Biochemist: The target is DNA-entry nuclease from Pseudomonadota.

Target sequence: MLSNPAPEPPPVEIEISRSRFPESATHIEEAQQAGKPSVLTIDRANAPANRRAALRGTPTQPGLDRDEYPGAMFNEGGKGASVKAINPSDNRGSGACMSSQCGGLPDGSKVHVKVTD

Starting minibinder: SFDIDEAVRDLVRARRRFRALDGGRLSEASREIVRYHAESLLELAREEGIVPSPRARRDLEEMIRNP

Backbone model:
């Protein structure tokens, strides 16, 4: 028996706390309820292109950040991502938190994004 | 309320995990993600008048310089 294909590993759970990041958490829930995927594929190499494509045509509002779901570091981000204006510290904090939970996972890894608490 | 020092510590931990996996070197794409978040947090601190701890500031500067 030469080999059997290895089963694909289950997605790594990525948790975003509603109490820490209420606006990001609300946006994730809204986007997932509207049909955006909850299981995402890490694609850091394409993040700059995804960000440009996701935000094209949505101008920045003063004092707010344009939050993307799925985020630009995921293959499922980019053109067609949900974009919502939210508080900058919420957005930048949750983005760093999500990216940090993906630390040590190579591109191509699957993650499951969920809102907690 | 937002705790920038906690966010920086998390990012440092992630960078360390990735470096351990790749034999101590990040891919270019991973380095760009680390730099992006470090720059975003430092800019946020400036814009909002948030003062990171001296350690968090040094870590941010290092991640920008040598992601």
């Amino acid at each position: 028996m030469l080999s059997n294909p290895a089963p694909e590993p289950p997605p790594v759970e990525i948790e975003i706390s509603r109490s820490r990041f209420p606006e990001s958490a609300t946006h994730i829930e809204e986007a997932q309820q509207a049909g955006k995927p909850s299981v995402l594929t890490i694609d850091r190499a394409n993040a700059p292109a995804n960000r440009r494509a996701a935000l094209r045509g949505t101008p920045t509002q003063p004092g707010l950040d344009r939050d993307e779901y799925p985020g630009a570091m995921f293959n499922e981000g980019g053109k067609g991502a949900s974009v919502k204006a939210i508080n900058p510290s919420d957005n930048r904090g949750s983005g760093a938190c999500m990216s940090s939970q993906c630390g040590g996972l190579p591109d191509g890894s699957k993650v499951h994004v969920k809102v907690t608490d | 309320s937002f705790d920038i020092d906690e966010a920086v510590r998390d990012l440092v931990r992630a960078r360390r995990r990735f470096r351990a996996l790749d034999g101590g070197r990040l891919s270019e794409a991973s380095r760009e993600i680390v730099r992006y978040h470090a720059e975003s947090l430092l800019e946020l601190a400036r814009e909002e008048g948030i003062v990171p701890s001296p350690r968090a500031r040094r870590d941010l500067e290092e991640m920008i310089r040598n992601p």

Structural biologist: All structures and binding effects here are computed predictions, not measurements.

Biochemist: The first design is R17→K/I33→L/S40→Q. Binder R17, on helix 1, rests against target G103; on helix 2, I33 meets target R44 and S40 grazes target R92. True or false: these substitutions would cost some binding.

Structural biologist: False; predicted binding improves, and this becomes the template for further substitutions. K17 reaches target G104 as well as G103, L33 adds target M73 to R44, and Q40 lies against target R92. Fuller packing probably helps, though no single substitution can take the credit.

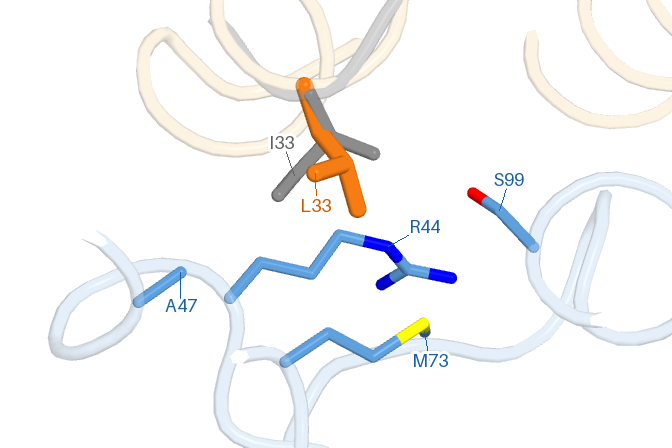
Binder I33→L near target R44, M73 and S99, with the old side chain gray, the new one orange and target residues blue. These views use one predicted model apiece and draw its polar contacts as dashes; the description keeps to bonds found in a majority of the models.

Biochemist: Next is D10→N/L11→K/L41→A. On helix 1, D10 brushes target S100 and L11 makes a backbone hydrogen bond with it; L41, on helix 2, leans on target R92. Summarise the consequence.

Structural biologist: Greatly reduced predicted binding, with no reliable placement of the binder. Replacing two leucines may undermine hydrophobic packing, but there are no dependable contacts to confirm that.

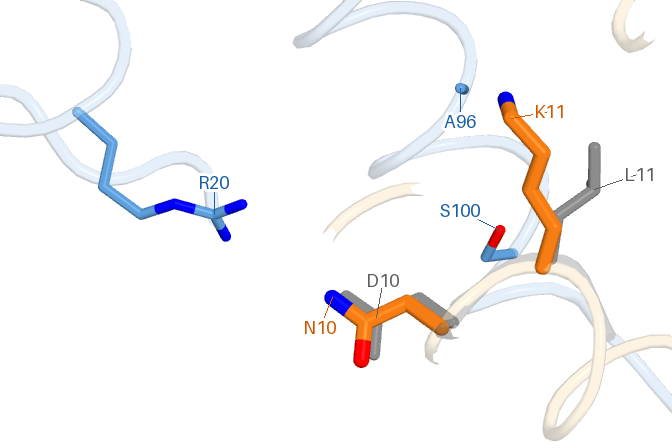
Binder D10→N/L11→K laid onto the template's pose, near target R20, A96 and S100.

Biochemist: On helix 2, L33 touches target R44 and M73, H37 covers target G95, A96 and S99 and hydrogen-bonds to that serine, and L41 meets target R92. Is binding gained or reduced with L33→D/H37→I/L41→W?

Structural biologist: Sharply reduced in the prediction, and no convincing complex emerges. Charge beside a methionine, loss of histidine's hydrogen bond and tryptophan's bulk are all plausible causes that I can't separate.

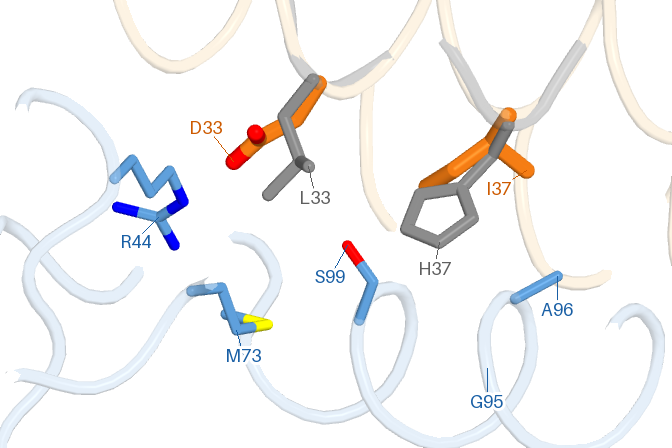
Binder L33→D/H37→I laid onto the template's pose, near target R44, M73, G95, A96 and S99.

Biochemist: D22, on helix 1, has no consistent target partner, while L33 sits against target R44 and M73, and Q40 against target R92. Could D22→R/L33→F/Q40→D cost the binder some grip?

Structural biologist: Yes, the modelled grip loosens greatly. The binder's position is too uncertain for contacts to explain why, though phenylalanine might crowd a space that suits leucine.

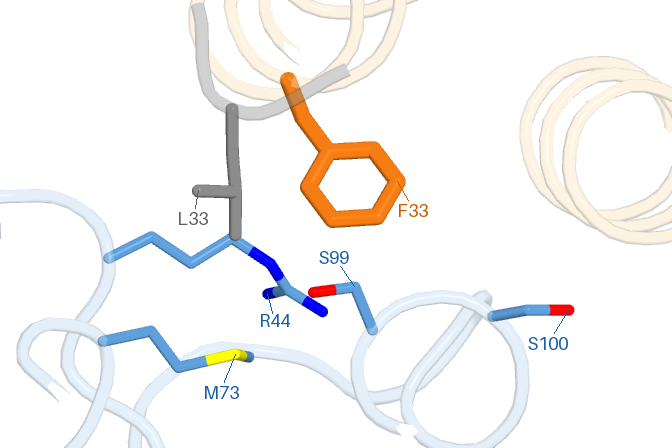
Binder L33→F with target R44, M73, S99 and S100.

Biochemist: Y36, on helix 2, lies against target R51 and hydrogen-bonds to it. Is Y36→G going to bind worse?

Structural biologist: Yes, it is predicted to be far worse. Glycine keeps no stable target contact. Binder L26 picks up target P106, but binder L11, A29 and L33 lose their links to target S100, A45 and M73, respectively. Removing the ring probably costs packing, and glycine may also loosen the helix.

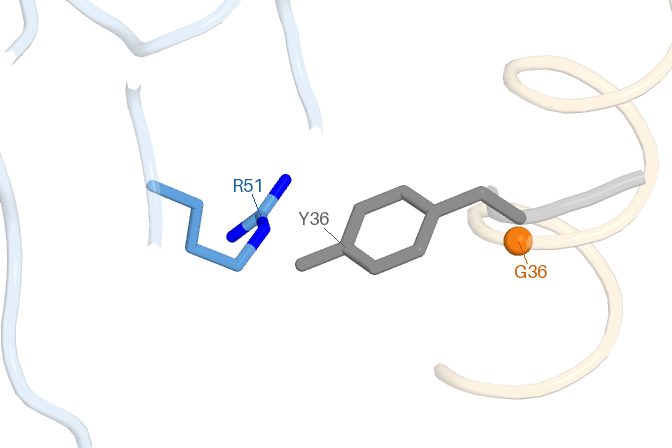
Binder Y36→G with target R51.

Biochemist: E6, on helix 1, forms a salt bridge with target R20. Does E6→V leave binding unchanged?

Structural biologist: Yes, essentially unchanged as computed, so the template keeps E6. Valine only skims target R20. The bridge seems to add little, perhaps because water competes for both charges.

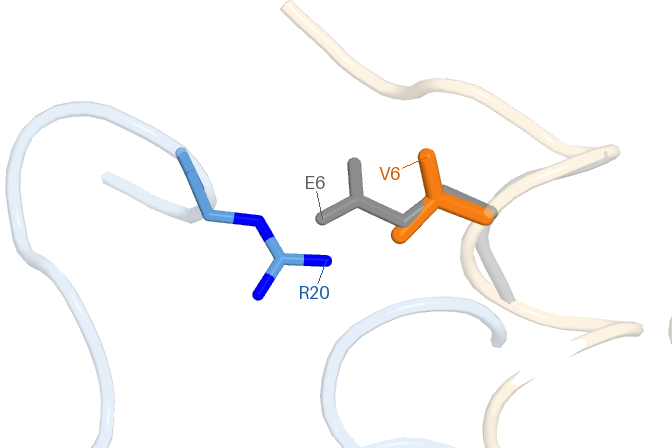
Binder E6→V with target R20.

Biochemist: F18, on helix 1, rests against target R44 and G103. True or false: F18→Q would cost some binding.

Structural biologist: False; it gains predicted binding and becomes the template. Q18 hydrogen-bonds to target R44 and the backbone of G104. Binder L11 and L21 gain packing against target A96 and P106, respectively, though binder H37 loses its hydrogen bond to target S99. An amide can both donate and accept hydrogen bonds, which probably suits this polar patch better than a phenyl ring.

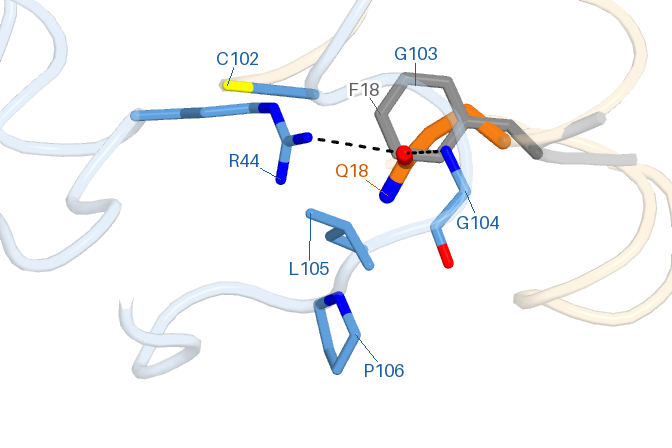
Binder F18→Q with target R44 and C102 through P106.

Biochemist: L21, also on helix 1, touches target P106. Summarise what L21→Q does to binding.

Structural biologist: Predicted binding is about the same, and L21 stays. Glutamine still meets target P106 and adds G104, suggesting that either side chain supplies enough surface here.

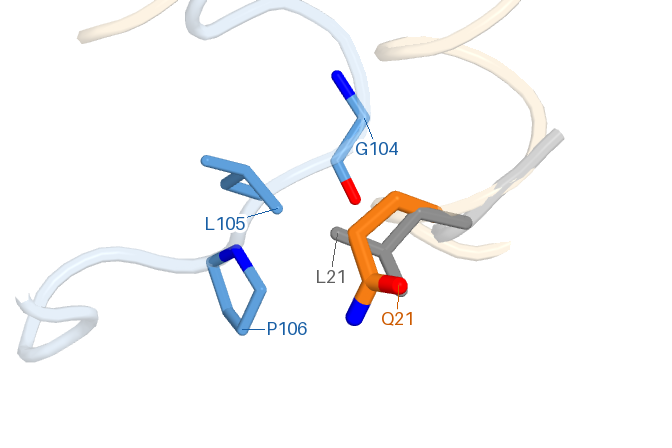
Binder L21→Q with target G104, L105 and P106.

Biochemist: A14, on helix 1, sits against target S100. On helix 2, L41 touches target R92, and L44 spans target P88, S89 and R92. Is binding gained or reduced with A14→R/L41→F/L44→M?

Structural biologist: Heavily reduced, by prediction, with no trustworthy arrangement of the partners. Arginine may not fit where alanine sits, but either leucine replacement could also be responsible.

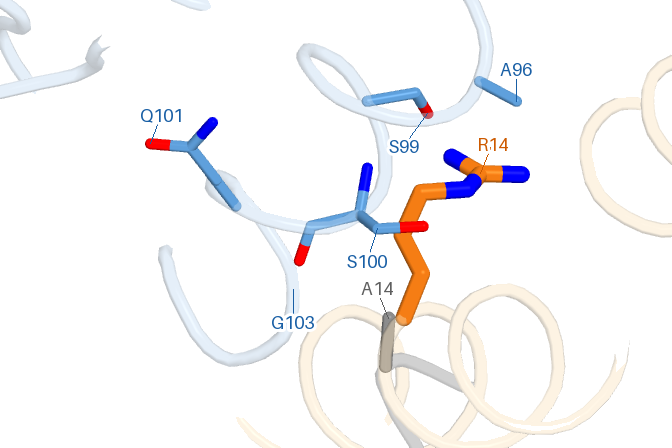
Binder A14→R laid onto the template's pose, near target A96, S99, S100 and G103.

Biochemist: Take L33→N/L41→I/L44→M. The first of those binder leucines contacts target R44 and M73, the second R92, and the third P88, S89 and R92. Could this cost some grip?

Structural biologist: Yes, the predicted grip is far looser, and the binder sits differently. N33 hydrogen-bonds to target R44 and the L105 backbone, and touches R44 and G104. I41 only grazes target S100, and M44 target R92 and A96. The new hydrogen bonds apparently cannot replace the leucines' combined packing.

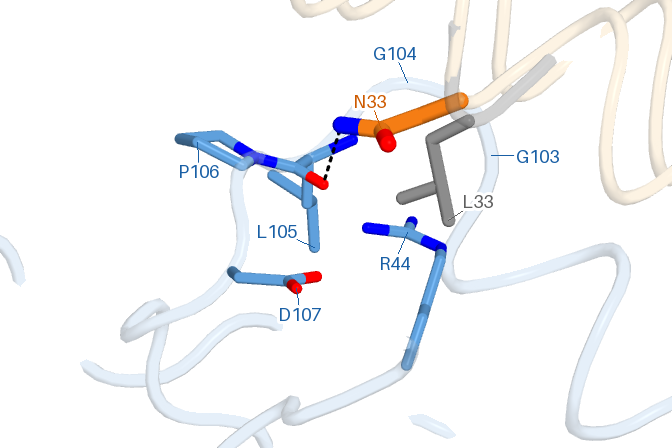
Binder L33→N near target R44, G104 and L105, with the old binder laid onto the new pose.

Biochemist: E32, on helix 2, just brushes target P48. Is E32→M going to bind worse?

Structural biologist: Yes, the computed binding is worse. Yet methionine settles against target P48, binder D10 gains a salt bridge to target R20 and a backbone hydrogen bond with S100, and binder Q40 gains one with target R92. Binder F2 loses target F21, and binder H37 loses target A96. These mixed changes offer no clear explanation.

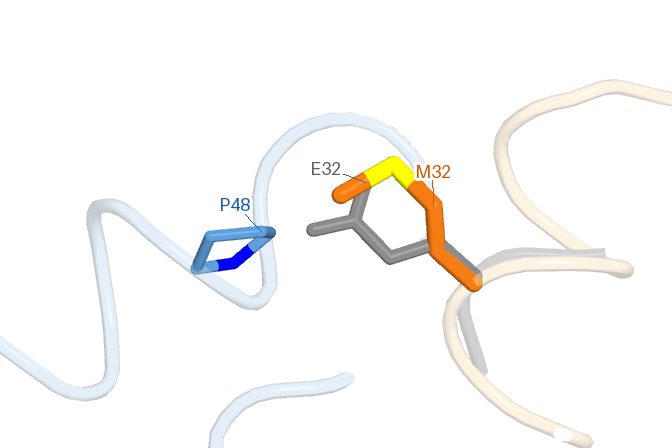
Binder E32→M with target P48.

Biochemist: Back to binder A14, against target S100. Does A14→Q leave binding unchanged?

Structural biologist: No, predicted binding goes down. Glutamine touches target S99 and S100 and hydrogen-bonds to S99, and binder D10 and K17 gain contacts too. However, binder Q18 loses its bond to the target G104 backbone, and binder F2 loses target F21. The longer side chain may nudge helix 1 out of its preferred fit.

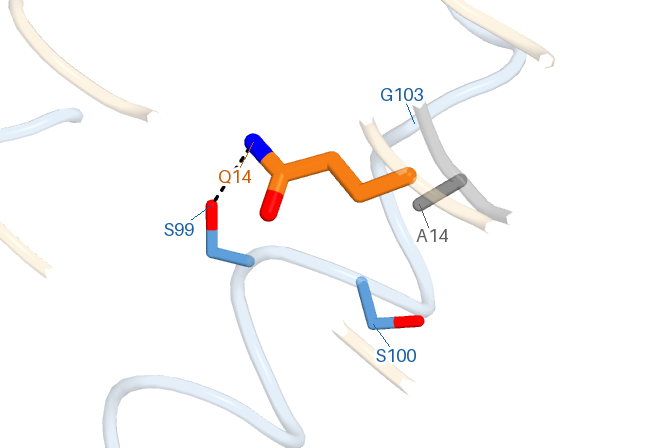
Binder A14→Q with target S99, S100 and G103.

Biochemist: True or false: A14→G, removing the methyl group that meets target S100, would cost some binding.

Structural biologist: False; modelled binding is retained, and the template keeps alanine. G14 makes a backbone hydrogen bond with target S100, as does binder D10, which also pairs with target R20. Given the glutamine result, smallness seems to matter more than the methyl itself. Binder F2 loses target F21 here too, so that loss alone is a poor explanation elsewhere.

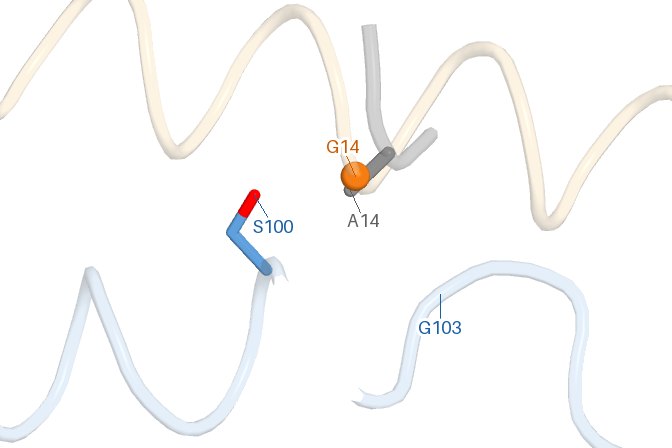
Binder A14→G with target S100 and G103.

Biochemist: Binder Q18 hydrogen-bonds to target R44 and the G104 backbone. Summarise the consequence of Q18→S.

Structural biologist: Reduced predicted binding. Serine keeps the bond to target G104 but not R44. Binder K17 and L21 also lose target G103 and P106, respectively, although binder Q40 gains a backbone hydrogen bond with target R92. Serine is probably too short to bridge both of glutamine's partners.

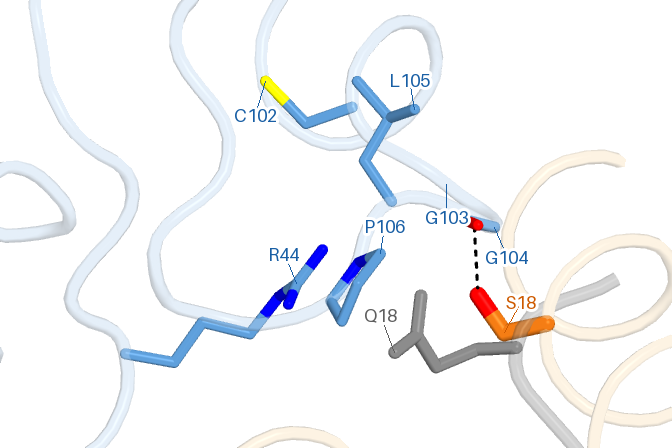
Binder Q18→S with target R44 and C102 through P106.

Biochemist: Binder Y36 offers target R51 both packing and a hydrogen bond. Is binding gained or reduced with Y36→F?

Structural biologist: Neither; it is predicted to be about equal, so tyrosine stays. Phenylalanine lies against target R51 without the hydrogen bond, while binder H37 regains its bond to target S99. The ring seems to be what counts, as aromatic faces pair well with arginine's flat, charged end.

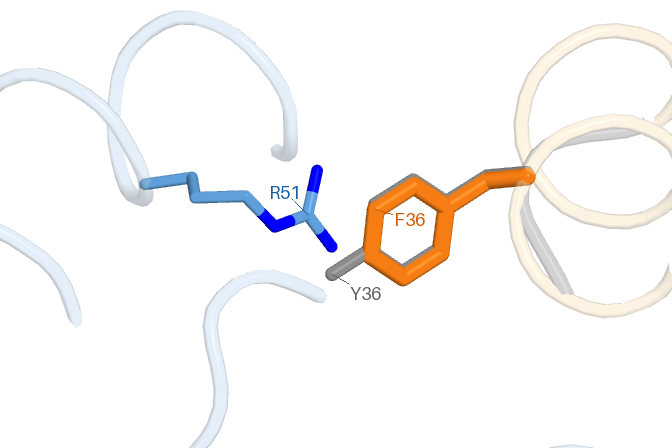
Binder Y36→F with target R51.

Biochemist: Could Y36→D, replacing that same ring and hydrogen bond at target R51 with a carboxylate, cost some grip?

Structural biologist: Yes, the expected grip loosens. Aspartate finds no lasting target contact despite its complementary charge. It is probably too short, and like glycine it lacks the broad face that tyrosine and phenylalanine share.

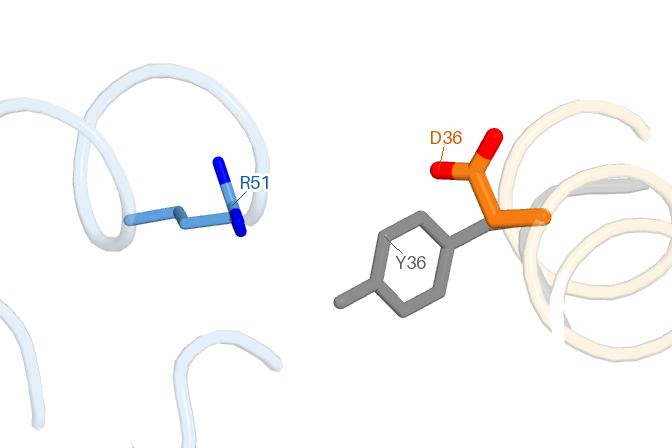
Binder Y36→D with target R51.

Biochemist: Which design comes out best overall?

Structural biologist: The one carrying R17→K/F18→Q/I33→L/S40→Q. It is predicted to bind far better than the starting design, with a confidently modelled interface.

Its sequence: SFDIDEAVRDLVRARRKQRALDGGRLSEASRELVRYHAEQLLELAREEGIVPSPRARRDLEEMIRNP

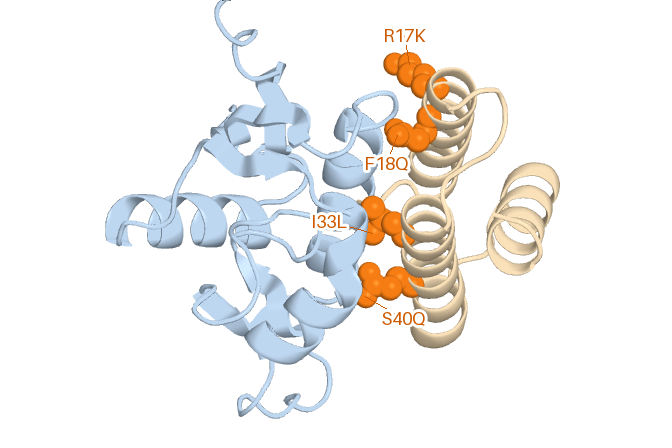
The final complex, with the target pale blue, the binder pale orange and side chains that differ from the start as orange spheres.

Biochemist: So what does this target want from a binder?

Structural biologist: The predictions most clearly favor three binder features: glutamine at 18 to bridge target R44 and the G104 backbone, an aromatic ring at 36 against target R51, and a small residue at 14 beside target S100.

They also favor keeping binder L33 against target R44 and M73, H37 over target G95, A96 and S99, and Q40, L41 and L44 around target R92, along with binder L11 and K17 on helix 1. That evidence is less direct, because those positions only change in combination. Binder positions 6 and 21 look more tolerant.

They argue against enlarging binder residue 14, shortening 18, removing the ring at 36, placing methionine at 32, or replacing several interface leucines at once. Extra contacts alone do not ensure better predicted binding, so check what each substitution disturbs elsewhere.